The target is the putative sarcosine oxidase gamma subunit protein (SoxG) from Pararhodospirillum.

Target sequence: MRVSFVSAPLAALGAQPEPVGEALVVLAVPGEDPNAAVTLTDCSPFARTGFKGADTPAWLAAQGVDLPEAPNQARRQADGALVARLSAGEVLILDPPGAALGLSARLTQAWGWEAGLCFPVPRQDTHAWFRLAGPALPALMAKLCAVDLRPRAFADGAVAQTSVARHSAIVVRDGGAFHLLADSASAETLWGFLGEALGEFGGGVTGARGLVS

Starting binder: NKDYKLDNIEDFEEKILLGEMFSKMSDEELKKYANLMIKKGYVKSSEEFYEVKDILIKLYRKNQ

This is the structural model for those sequences.
Amino acid sequence: MRVSFVSAPLAALGAQPEPVGEALVVLAVPGEDPNAAVTLTDCSPFARTGFKGADTPAWLAAQGVDLPEAPNQARRQADGALVARLSAGEVLILDPPGAALGLSARLTQAWGWEAGLCFPVPRQDTHAWFRLAGPALPALMAKLCAVDLRPRAFADGAVAQTSVARHSAIVVRDGGAFHLLADSASAETLWGFLGEALGEFGGGVTGARGLVS
Amino acid sequence: NKDYKLDNIEDFEEKILLGEMFSKMSDEELKKYANLMIKKGYVKSSEEFYEVKDILIKLYRKNQ
């Protein structure tokens, strides 16, 4: 059963996780405002995977994955998965939240050593996954990140591998939202800094119910 | 990469991942993987493959 890396902070907000497939997910937070100027949602229990190695692009193409041609780009798949190319040979795959048999599970089942230099790097237990959204998101990120993450500099599907609130992170733009992946060992500390920043912008923590549809 | 070689991997995480995979493979799987690596040009011979395999397994185990 996949669980949050920020269960204690979420419990302190009065949130209770619920089963969604093989995950325990906070679907709602008491007093949440999904229309707040900026929202923070824990997506860590949702499935994801990744692959690294010189043969990763060829293997993923053979599996039917629509892979970006250049590093630091992401591409939405037909099934709703988001595929982010982190380097010439490293790829992160974020399943649609709540998917029963998403792309990550299908690729994991298909993978074997015959893929060559292509090695699973799931980032399930090693990385927290947070989602930030809302009209104040650029202003919030300007306080937390030295890289210009405004739409003109950081278009839909762009990827940045940089520091956010002094934590190394993978940032993926997904329309009006950012996916943020960071070391799970630092997840509570990063969550705390994000939560403090939300307060400055009238933001709040929200559950994942609107992502699971 | 056409110039990629198993004995000159620069990425430390890739070396660890290879060592881990090799440590879990059967002798039959290793023979087939060696042939695949030769076919791709990543090693020159089976003997070179097994030498690199032992080095990478040792590296993986030291970093656990």

All structures and binding outcomes here come from computation, and none has been measured.

## Mutant 1: E29Q

E29Q is expected to reduce affinity. In the binder's third helix, E29 rests against the target's W113, whereas glutamine only grazes it. The two side chains are similar in size, so the looser contact is a tentative explanation at best.

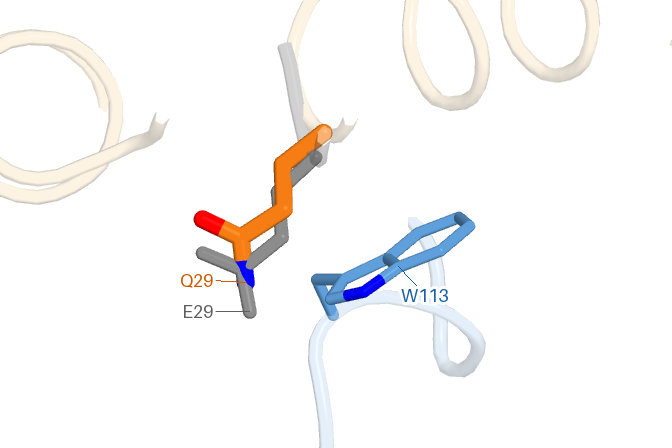
E29Q beside W113, with the old side chain in gray, the new one in orange and target residues in blue. The close-ups each come from a single predicted structure, whose polar contacts are dashed; the text counts only contacts that most of the models share.

## Mutant 2: M25S

With M25S, predicted binding is much weaker. The methionine reaches from a binder loop to the target's W113, while serine makes no lasting contact. A small polar group probably cannot replace a long nonpolar side chain against the tryptophan ring.

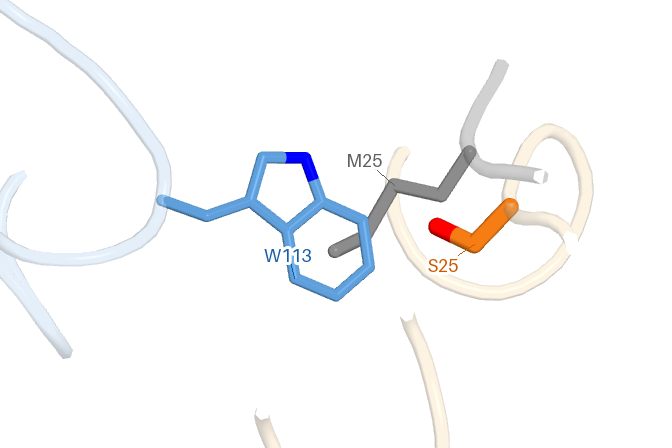
M25S and the target's W113.

## Mutant 3: K40L

K40L is expected to reduce affinity sharply. K40, in the binder's third helix, lies against the target's D55 and forms a salt bridge with it. Leucine has no charge to offer that acid, a plausible cause, although the mutant cannot be placed reliably enough to read its contacts.

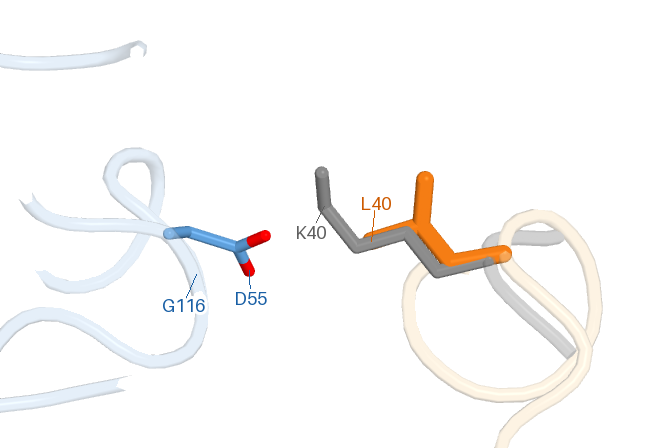
K40L near the target's D55 and G116, with the mutant overlaid on the earlier design's pose.

## Mutant 4: M37L

Predicted binding is about the same with M37L, which is not kept. From the binder's third helix, M37 touches the target's G116 and L117. Leucine retains only L117, and the binder's L6 and L18 lose contact with that residue. The contacts do not explain why these losses are tolerated.

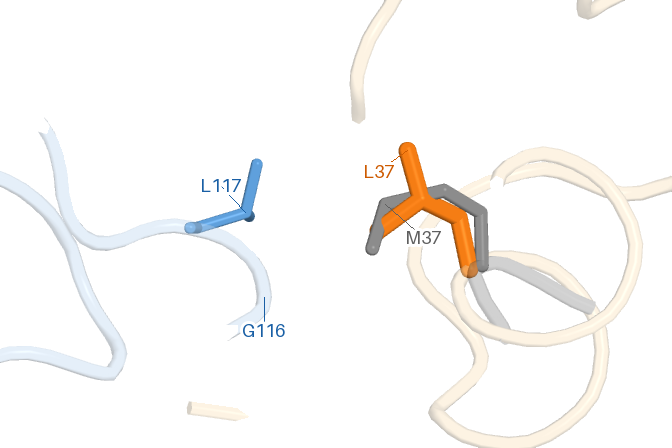
M37L beside the target's G116 and L117.

## Mutant 5: Y42R

Y42R leaves expected affinity essentially unchanged, so tyrosine stays. This binder loop residue hydrogen-bonds to the target's D55 and leans on both D55 and L117. Arginine forms a salt bridge with D55 and still reaches L117, apparently an even trade.

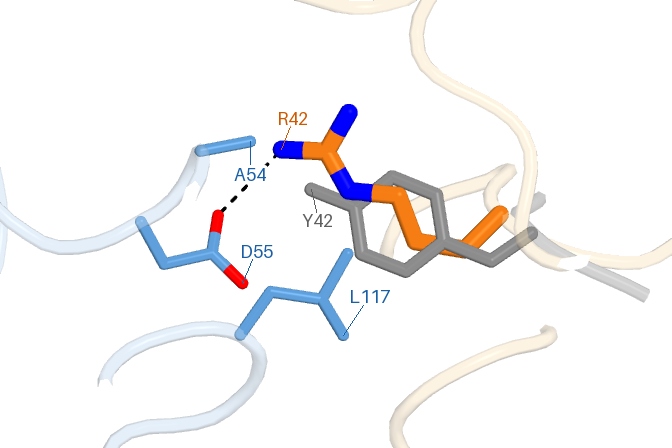
Y42R with the target's A54, D55 and L117.

## Mutant 6: E13Q

E13Q makes little difference to predicted binding and is set aside. E13, in the binder's second helix, forms a salt bridge with the target's K52 but also sits near its negatively charged E90. Glutamine hydrogen-bonds to K52 instead, so giving up an attraction and a repulsion together may roughly cancel out.

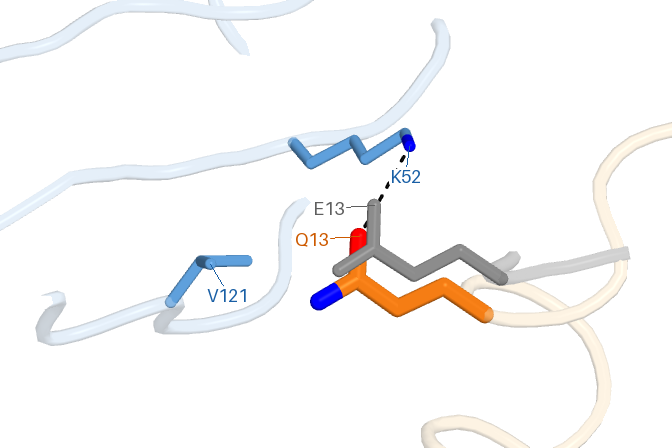
E13Q near the target's K52 and V121.

## Mutant 7: Y33L

Predicted binding is far weaker with Y33L. The tyrosine, in the binder's third helix, contacts the target's W113 and G116 and hydrogen-bonds to the G116 backbone. Leucine, shorter and without a hydroxyl, keeps only W113. The binder's L6 also leaves the target's L117, and its K40 sits less snugly against D55, suggesting that Y33 helps seat the wider interface.

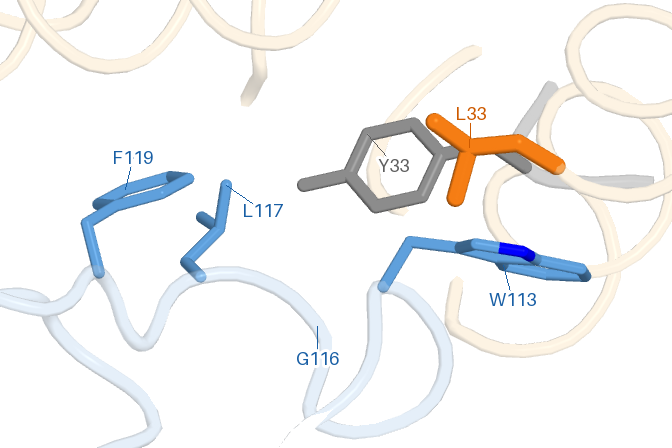
Y33L among the target's W113, G116, L117 and F119.

## Mutant 8: Y33R

Y33R is also expected to reduce affinity greatly. Its docking is too uncertain to say what becomes of the tyrosine's contacts with the target's W113 and G116. Arginine can donate hydrogen bonds, but it is flexible and charged. Both substitutions suggest that this site favors a rigid aromatic ring with a polar tip.

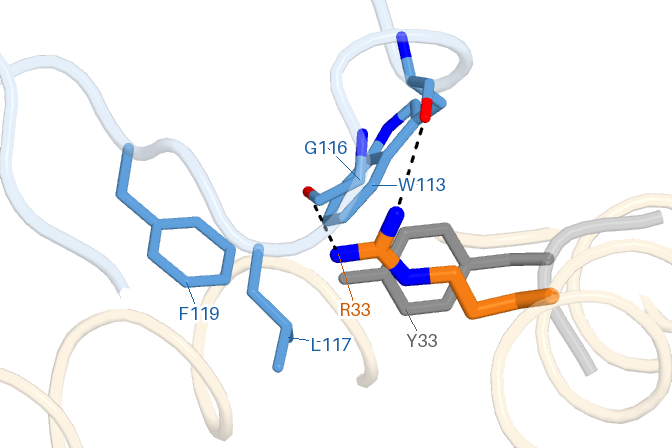
Y33R among the target's W113, G116, L117 and F119.

## Mutant 9: L18M

L18M is expected to enhance affinity and becomes the running best. In the binder's second helix, L18 touches the target's L117 and F119. Methionine keeps only F119, while the binder's D11 settles against the target's K52, already its salt-bridge partner. A flexible, unbranched side chain may allow a better fit, though the contacts give no clear reason.

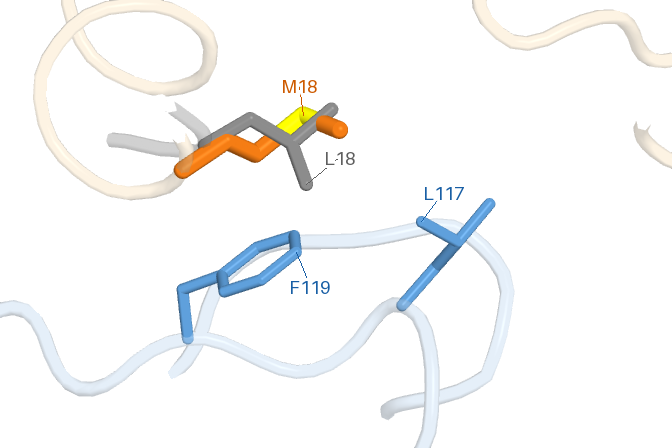
L18M beside the target's L117 and F119.

## Mutant 10: E29Q

Tried again with M18 present, E29Q leaves predicted binding about level and is not adopted. This time glutamine holds the contact that glutamate makes with the target's W113. Taken with the first attempt, this suggests that touching the ring matters more here than carrying a charge.

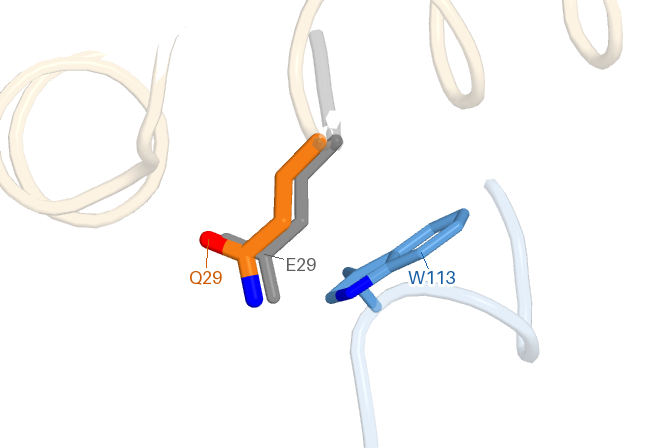
E29Q in the binder containing M18, beside the target's W113.

## Mutant 11: E13I

Predicted binding is weaker with E13I. Isoleucine still touches the target's K52, but offers neither glutamate's salt bridge nor glutamine's hydrogen bond. Removing the charge near the target's E90 does not appear to compensate, so the lysine probably needs a polar partner here.

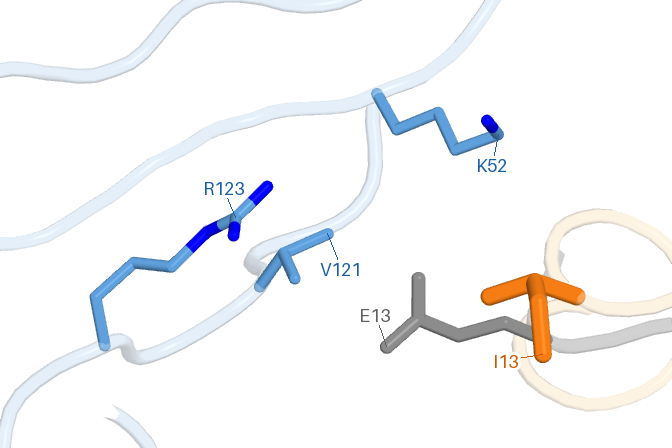
E13I near the target's K52, V121 and R123.

## Mutant 12: E10L

E10L gives stronger predicted binding and joins L18M in the running best. The glutamate, in a binder loop, has no persistent target contact. Leucine reaches the target's L117, and the binder's M18 now touches it too. Covering this nonpolar side chain plausibly outweighs the contacts lost by the binder's Y4, D11 and E14 with the target's A54, K52 and F119, respectively. The D11 salt bridge survives.

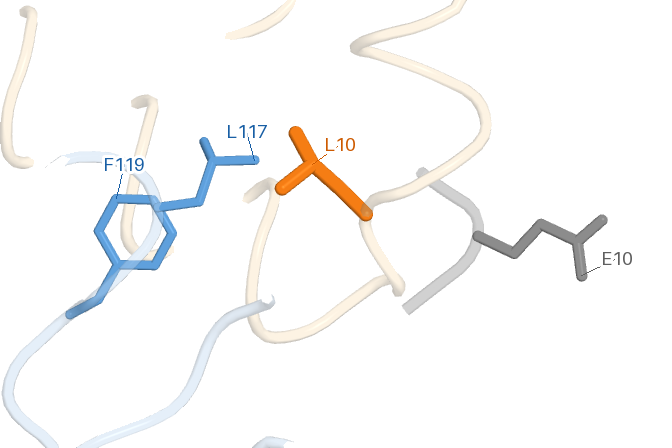
E10L near the target's L117 and F119, with the old binder overlaid on the new pose.

## Mutant 13: E14Q

A large drop in affinity is predicted for E14Q. In the binder's second helix, E14 lies against the target's K52, while glutamine touches F119 instead. The binder's E13 loses its salt bridge to K52, and its M21 leaves the target's W111. Although E14 forms no salt bridge itself, it may help hold this helix in position.

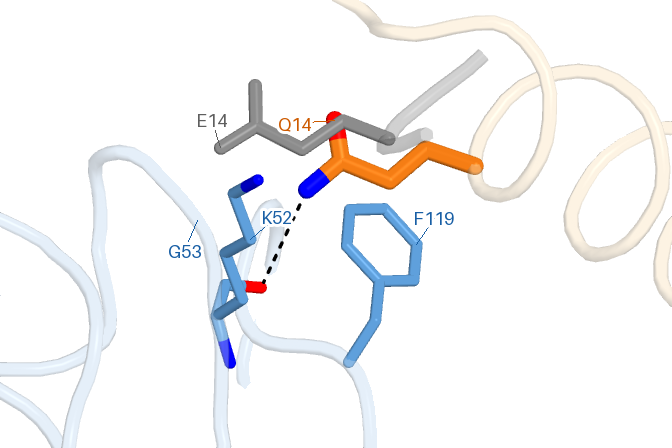
E14Q with the target's K52, G53 and F119.

## Mutant 14: D11R

D11R is expected to reduce affinity. The aspartate, in a binder loop, forms a salt bridge with the target's K52, whereas arginine finds no stable partner. The binder's E14 gains contact with the target's F119 and its E13 moves away from E90, but these shifts seem not to repay the lost charge pair.

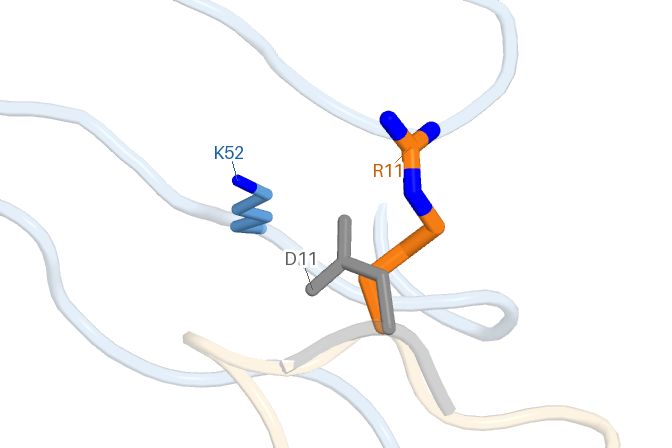
D11R and the target's K52.

## Mutant 15: I9M

With I9M, predicted binding hardly moves, and isoleucine is retained. Either side chain reaches the target's L117 from the binder's first helix. The binder's E14 gains contact with the target's F119, while its L10 and M37 lose L117 and G116, respectively. The contacts seem to be redistributed without net benefit.

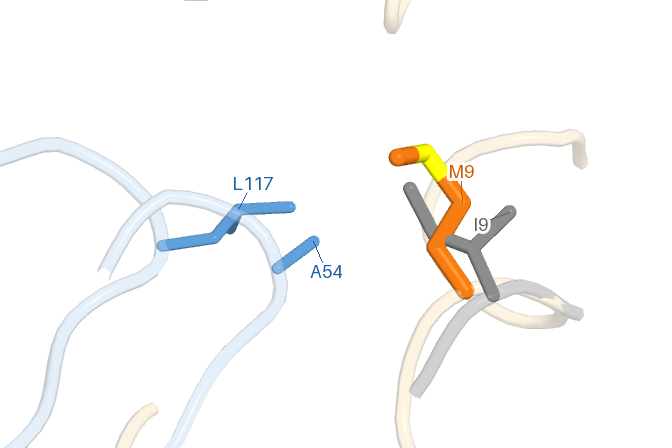
I9M near the target's A54 and L117.

## Mutant 16: K32E

Expected affinity holds steady with K32E, which is not carried forward. From the binder's third helix, lysine and glutamate both lie against the target's W113. Since reversing the charge matters so little, the contact probably relies on the hydrocarbon stem they share.

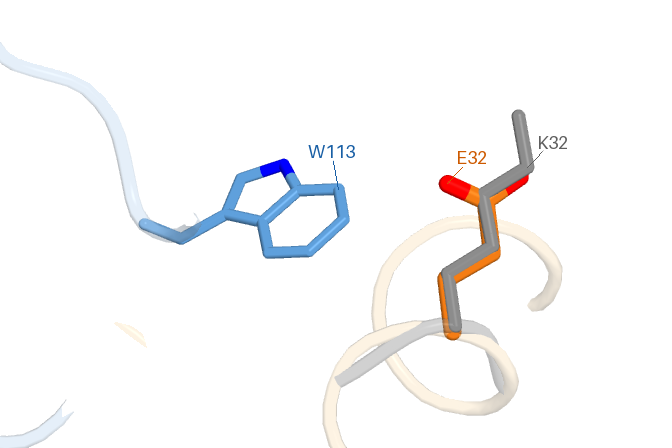
K32E beside the target's W113.

## Mutant 17: E14R

E14R yields weaker predicted binding. Arginine puts a positive charge near the target's K52, where glutamate rested, and touches F119. As with E14Q, the binder's E13 loses its salt bridge to K52, and here its L10 also leaves the target's L117. Disruption around K52 fits both mutants, but the contacts do not clearly explain why reversing the charge costs less than removing it.

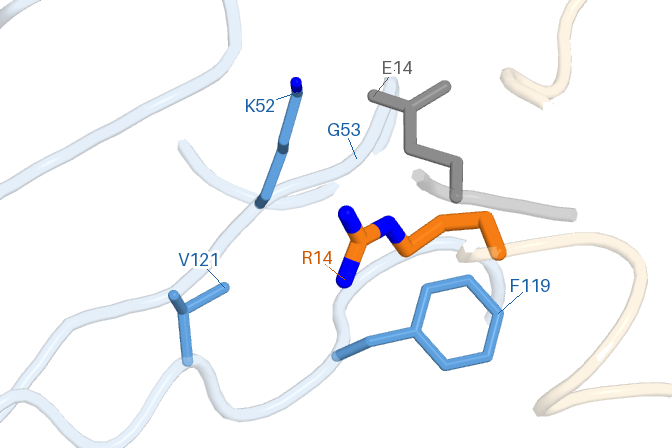
E14R among the target's K52, G53, F119 and V121.

## What the target asks of a binder

The best design overall carries E10L+L18M. Its predicted binding is much stronger than the starting binder's, and its interface is modelled with confidence.

Final binder: NKDYKLDNILDFEEKILMGEMFSKMSDEELKKYANLMIKKGYVKSSEEFYEVKDILIKLYRKNQ

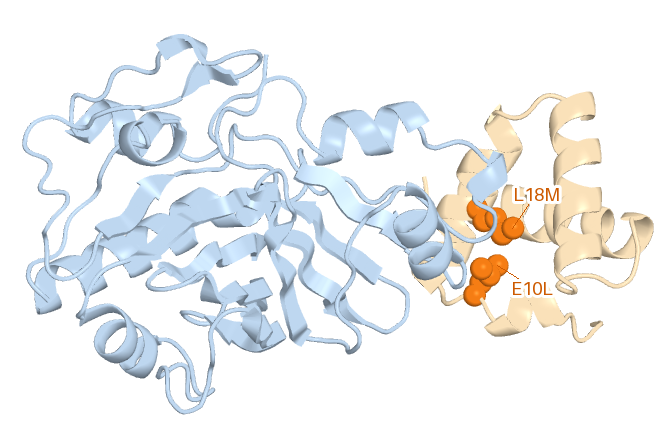
The final complex, with the target in pale blue, the binder in pale orange and the mutated side chains as orange spheres.

The predictions favor nonpolar cover for the target's W113, L117 and F119. On the binder, M25 reaches W113, and Y33 combines contact with that ring and a hydrogen bond to the G116 backbone. Both improvements lie beside the target's L117 and F119, with leucine at binder position 10 and methionine at 18. The binder's L6, L17 and M21 also cover this surface but were never varied, while positions 9 and 37 tolerate the nonpolar swaps tried.

The flanking charges favor complementary partners. For the target's K52, that means acids at binder positions 11 and 14, and glutamate or glutamine at 13. For its D55, it means lysine at 40 and tyrosine or arginine at 42. Charge seems unimportant at 32, and at 29 provided the W113 contact holds.

The predictions argue against replacing the binder's Y33 or shrinking its M25, giving the target's K52 or D55 a nonpolar neighbor in place of a charged partner, and removing or reversing the negative charge at binder positions 11 and 14.